Q: The target is a cupin domain-containing protein from Chryseobacterium.

Target sequence: MGKSYLAPLTSNKDVNVPLSNVTFEPGCRNNWHSHTGGQLLIVVGGEGLYQERGKPVRRLKPGDIVEIAPNVEHWHGATADNWFSHLATNGNPQTNQNIWLEAVSDEEFAEANKK

Starting nanobody, numbered sequentially: QVQLVESGGGLVQAGDSLRLSCAASGRTINSLAVAWFRQAPGKEREFVAAIEPGGDQSYYADSVRGRFTISKDNAKNTVNLRMNSLKSEDTAIYYCAADPNADPSYGYRPEYFDYWGQGTQVTVSS

The two are predicted to dock like this:
Amino acid sequence: MGKSYLAPLTSNKDVNVPLSNVTFEPGCRNNWHSHTGGQLLIVVGGEGLYQERGKPVRRLKPGDIVEIAPNVEHWHGATADNWFSHLATNGNPQTNQNIWLEAVSDEEFAEANKK
Amino acid sequence: QVQLVESGGGLVQAGDSLRLSCAASGRTINSLAVAWFRQAPGKEREFVAAIEPGGDQSYYADSVRGRFTISKDNAKNTVNLRMNSLKSEDTAIYYCAADPNADPSYGYRPEYFDYWGQGTQVTVSS
Repeated sequence: MGKSYLAPLTSNKDVNVPLSNVTFEPGCRNNWHSHTGGQLLIVVGGEGLYQERGKPVRRLKPGDIVEIAPNVEHWHGATADNWFSHLATNGNPQTNQNIWLEAVSDEEFAEANKK
Repeated sequence: QVQLVESGGGLVQAGDSLRLSCAASGRTINSLAVAWFRQAPGKEREFVAAIEPGGDQSYYADSVRGRFTISKDNAKNTVNLRMNSLKSEDTAIYYCAADPNADPSYGYRPEYFDYWGQGTQVTVSS
């Protein structure tokens, strides 16, 4: 849901760490999903939301690091009121698979935005 | 197997608009991450825009922010790229690519896409 901006930051295949910057407009979020290789998010700007299936929402601020374990279902995005920017890279980039699930509803998102 | 066919390229002047279309067959585009890449002469293929499977989440390169819009048409099984306010630096071959597993938070890099169209030329004259 919404618009995001992506800037690949690395290209050296011998280093093999595909690093990108992703910026979400206010209210923008991805679907529930998982990564077989896991993922790291490094927050660099704005205010974000992160939630694992069955757990409470975590608000994110610059300097926060999110370690997303393999196969953990989650979503993340910007808050309703602020942009959110993070760096991202994945574990095991040659074998990683992403499994896309349902959208985060407007009701779930409104609840996630409550402080 | 997925087949992708791009259309809509051409020669235009700076400031003009174009609409590229990527027609998919073999699978529904809603089950795929679909991305546009472009390659100018002497440069590497670069990310332009993408749309997630199952949703309307779109991703853009900073160089096209506010000018390009990606969208799905599930009824026609197509993904469209509307390009407004074209500049000479937008001149490139534009490729449609698709993959069920691509995730923009890892970076939409060409090696993550299994399926590719043949490309369509966009030339923007000043």

A: All structures and outcomes here are computed, and none has been checked by experiment.

Q: The first trial makes E52Y and Q57G in CDR2, and E111K in CDR3. Glu52 rests on target Trp100, Gln57 hydrogen-bonds to target Met1 and Ser4, and Glu111 grazes target Lys13. Are these changes tolerated?

A: No, predicted affinity falls sharply and the pose shifts. Tyr52 moves to target Leu6, Gly57 loses the bonds, and Lys111 sits near target Lys13, probably repelling it.

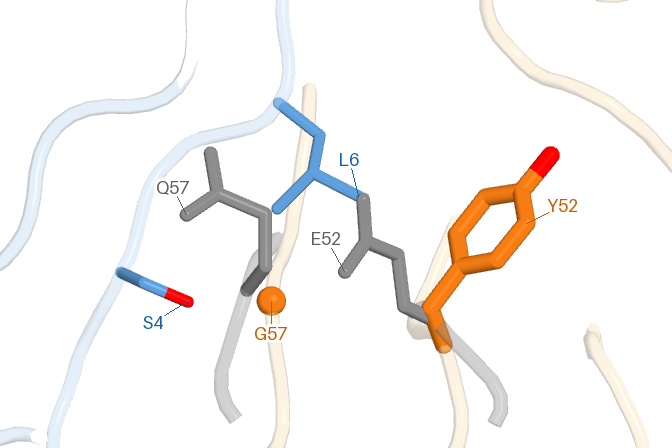
Q57G and E52Y by target Ser4 and Leu6, the old binder overlaid on the new pose (old side chains gray, new orange, target blue). These views use one predicted model apiece and draw its polar contacts as dashes; only those that persist from model to model count as bonds in the text.

Q: In CDR3, Pro104 brushes target Trp100, Ser105 bonds to target Gln39, and Gly107's backbone bonds to target Ser20. Would binding be better or worse after P104V, S105T and G107Q?

A: Worse, the prediction says. Both bonds disappear and Val104 makes only glancing contact. The bulkier residues may distort the loop.

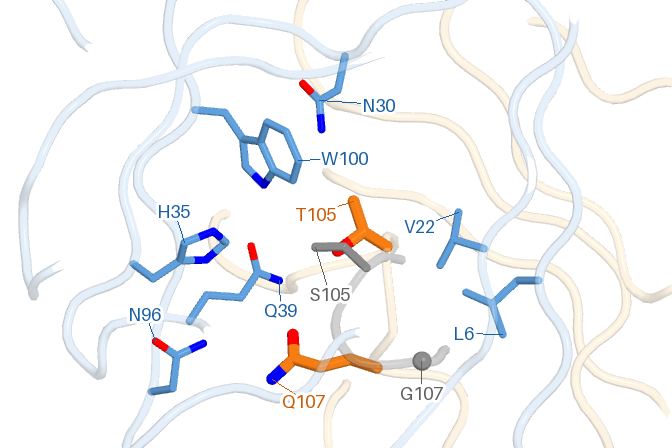
S105T and G107Q near target Asn30, His35 and Gln39.

Q: Consider P53M and N101I. Pro53 in CDR2 lies against target Trp100, and Asn101's backbone bonds to target Asn98. Do they raise, lower or preserve binding?

A: They lower predicted binding greatly, leaving no reliable pose to explain why.

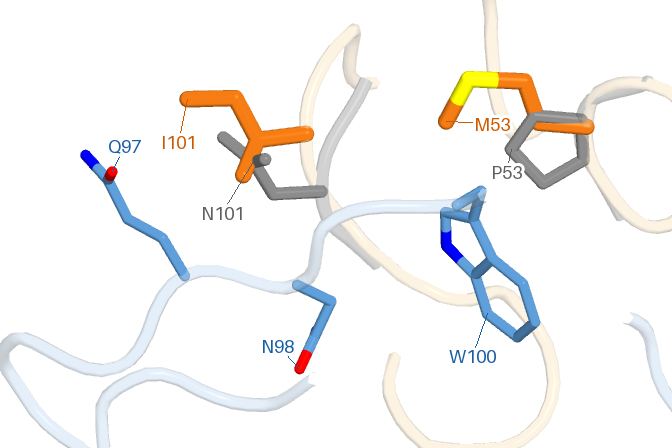
N101I and P53M overlaid on the earlier pose, by target Asn98 and Trp100.

Q: Ala33 in CDR1 has no steady contact, Asp56 skims target Met1 and Gly2, and Ser105 bonds to target Gln39. Can affinity withstand A33V, D56G and S105G?

A: Yes, predicted affinity even improves, making this the current lead. Val33 reaches target Trp100, Gly105's backbone bonds to target Ser20, and CDR2 gains backbone bonds to target Asn31. Extra hydrophobic contact and more flexible turns could both contribute.

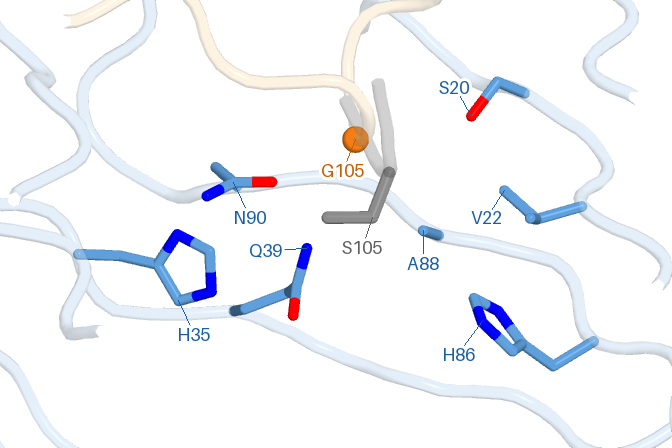
S105G near target Ser20 and Gln39.

Q: Gly56 lightly touches target Met1 and Asn31, and Gly107 target Leu6, Pro8 and Ser20. Is binding better or worse with G56A and G107E?

A: Worse, in the model. Glu107 bonds to target Asn90 and Asn96, but binder Gly54 and Asp103 lose bonds to target Asn31 and His35. These turns may need glycine's freedom.

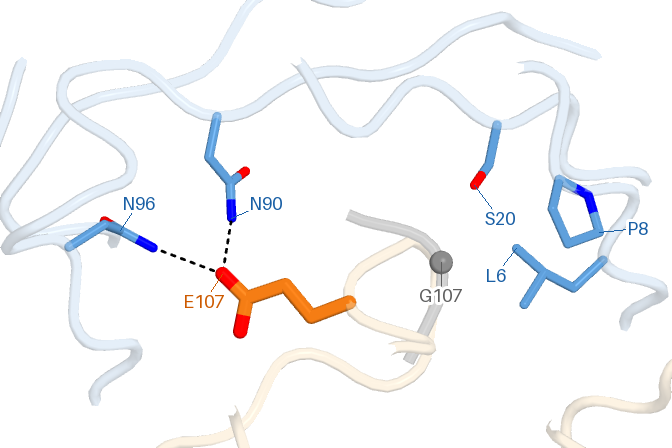
G107E near target Asn90 and Asn96.

Q: Take S58G and G105D. Ser58 pairs backbones with target Gly2 and Ser4, also bonding through its hydroxyl, while Gly105 bonds to target Ser20. What happens to binding?

A: It is predicted to drop. Gly58 keeps the pairing without the hydroxyl bond, and Asp105 adds contacts with target Gln39 and Ala88. Loosening the strand or burying a charge may outweigh those gains.

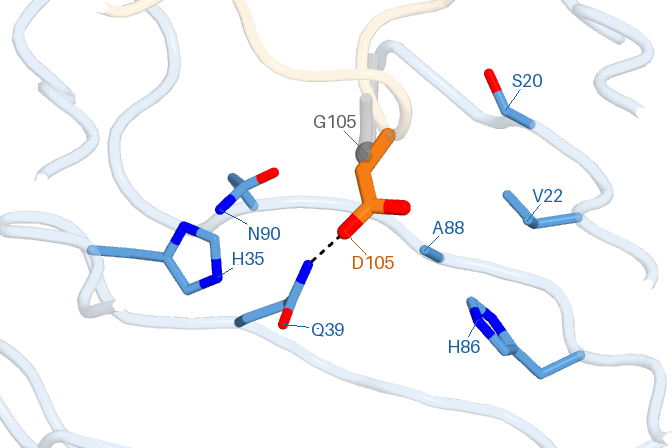
G105D near target Ser20, Gln39 and Ala88.

Q: Pro104 bonds to target Ser20 and leans on target Trp100, while Glu111 grazes target Lys13. Are P104M and E111D tolerated?

A: Yes, and computed affinity rises, so both join the current lead. Met104 nestles against target Val22, His76 and His86, and Asp111 has no steady contact. Methionine plausibly fills space that proline cannot, though its effect is not isolated.

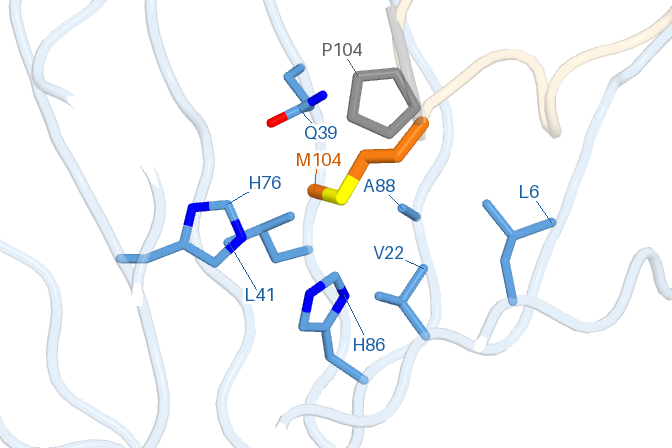
P104M among target Val22, His76 and His86.

Q: Gln57 bonds to target Met1, Gly2 and Ser4 and touches target Phe24. Asn101 bonds to target Asn98 through both backbone and side chain. Would the nanobody bind better or worse after Q57S and N101K?

A: Worse, by prediction. Ser57 bonds to target Met1 and Arg29 but loses the packing, and Lys101 keeps only the backbone bond. The original amides seem to fit better.

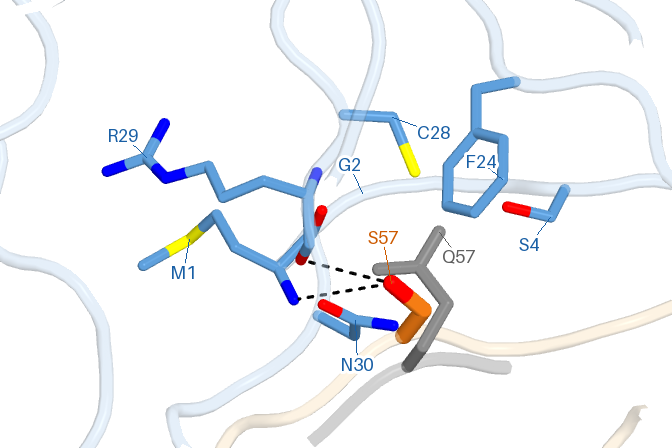
Q57S near target Met1, Phe24 and Arg29.

Q: Consider G56R and Y106F. Gly56 skims target Met1 and Asn31, while Tyr106 lies against target Asn90 and Pro93 and bonds to target Asn96. Does binding rise, fall or hold?

A: It falls steeply in the prediction. Phe106 trades target Asn96 for Pro18. Arg56 contacts target Met1 and Ala103, but binder Gly54 and Gln57 lose contacts, suggesting a disturbed CDR2.

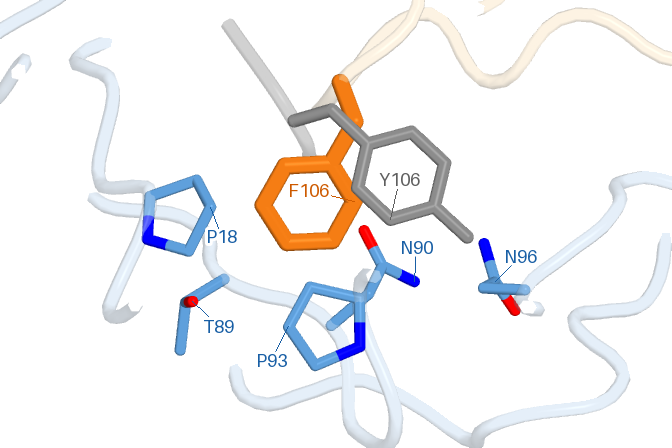
Y106F near target Pro18, Asn90 and Asn96.

Q: Pro53, Tyr108 and Arg109 rest on target Trp100, Leu6 and Pro18, respectively. Does affinity survive P53L, Y108I and R109Y?

A: No, the predicted loss is large, with no trustworthy pose. Three contact residues change together, so the cause is unclear.

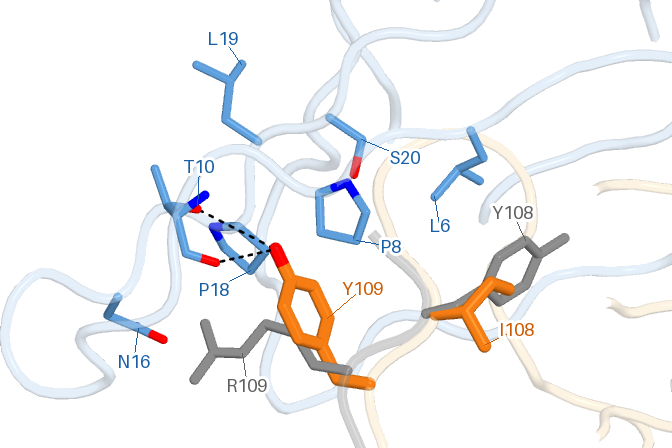
R109Y and Y108I near target Leu6 and Pro18.

Q: Binder Pro100's backbone bonds to target Trp100, and Met104 sits against target Val22, His76 and His86. After P100K and M104P, would the design bind more tightly or more weakly?

A: Much more weakly, the model indicates. Lys100 loses the bond, Pro104 bonds to target Ser20 but gives up methionine's packing, and binder Val33 leaves target Trp100. Weaker hydrophobic contact is a likely contributor.

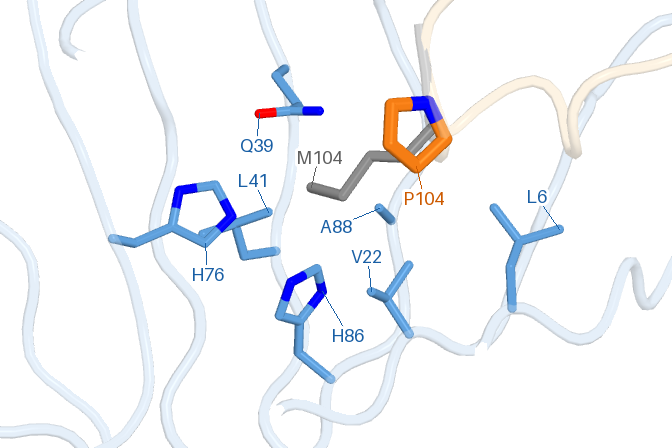
M104P near target Val22, His76 and His86.

Q: Take P53Y, G54Y and G107D. Pro53 touches target Trp100, Gly54 bonds to target Asn31, and Gly107 brushes target Leu6, Pro8 and Ser20. How does binding respond?

A: Predicted binding drops heavily, with no dependable pose. Every variant replacing Pro53 ends this way, suggesting that its ring shapes CDR2, although it never changes alone.

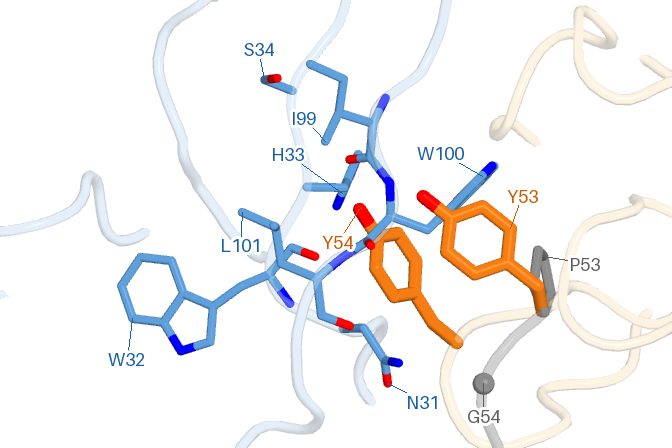
G54Y and P53Y overlaid on the earlier pose, by target Asn31 and Trp100.

Q: Asn101 bonds to target Asn98, and Tyr106 contacts target Asn90, Pro93 and Asn96. Are N101K and Y106K tolerated?

A: No, expected affinity is far lower. Lys101 loses its bonds. Lys106 reaches target Pro18 and bonds to target Pro93 but leaves both asparagines, probably covering this surface less well than a ring.

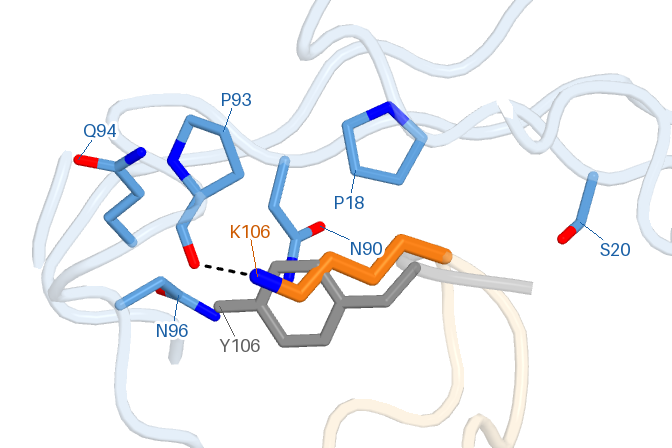
Y106K near target Pro18, Asn90 and Pro93.

Q: Gly105 pairs backbones with target Asn90, beside Tyr106 and its bond to target Asn96. Would binding be better or worse after G105S and Y106F?

A: Better, as modelled, and this becomes the current lead. Ser105 bonds to target Ser20 and Gln39, while Phe106 settles against target Pro18, Leu19, Ala88, Thr89 and Asn90. That largely nonpolar patch should suit phenylalanine. The earlier loss with Y106F may therefore reflect G56R, or a need for Ser105.

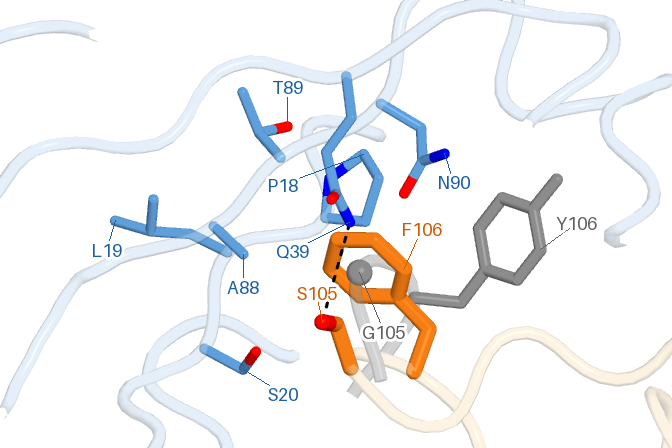
Y106F and G105S among target Leu19, Ser20, Gln39 and Ala88.

Q: Consider G55D, Q57H and Y108L. Gly55 pairs backbones with target Met1, Gln57 spans target Ser4, Phe24 and Cys28 to Asn30, and Tyr108 covers target Leu6 and Pro8. Is binding raised, lowered or preserved?

A: Greatly lowered, in the prediction. His57 makes extensive contacts, but binder residues 55 and 56 lose their pairing with target Met1, and Leu108 releases target Leu6. Added contacts apparently cannot offset those losses.

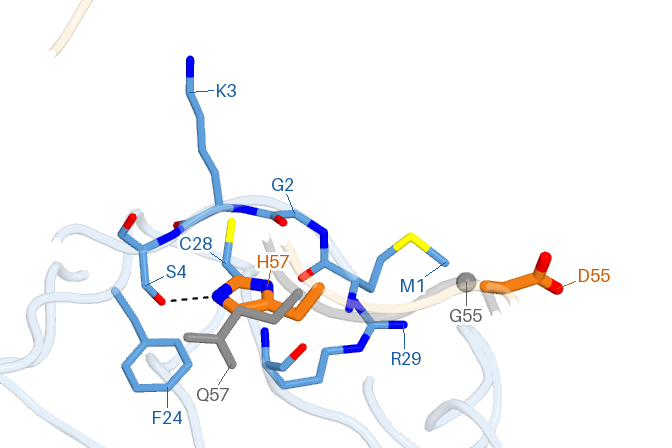
Q57H and G55D near target Met1, Ser4 and Phe24.

Q: Which design is best overall?

A: The current lead, with A33V, D56G, P104M, Y106F and E111D, and position 105 back to serine. It is predicted to bind far better than the start, with a confidently modelled interface.

Final sequence: QVQLVESGGGLVQAGDSLRLSCAASGRTINSLVVAWFRQAPGKEREFVAAIEPGGGQSYYADSVRGRFTISKDNAKNTVNLRMNSLKSEDTAIYYCAADPNADMSFGYRPDYFDYWGQGTQVTVSS

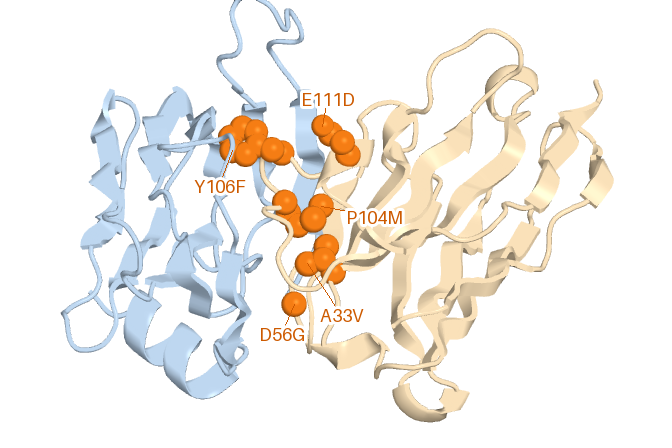
The final complex, target pale blue and binder pale orange, with changed side chains as orange spheres.

Q: What does this target want from a binder?

A: The predictions favor backbone pairing with the target's N-terminal strand, through binder Gly55, Gly56, Ser58 and Tyr60, with Gln57's amide alongside. They favor nonpolar Val33, Pro53 and Met104 around target Trp100, and aromatic rings at 106, against target Pro18 and Ala88, and at 108, against target Leu6 and Pro8. Small polar side chains supply the CDR3 bonds: Asn101 to target Asn98, Asp103 to target His35, and Ser105 to target Gln39.

They disfavor replacing binder Pro53 or Gln57, enlarging the glycines at 54 to 56 and 107, and placing lysine at 100, 101, 106 or 111. Since every trial combines changes, each single-position preference remains an inference.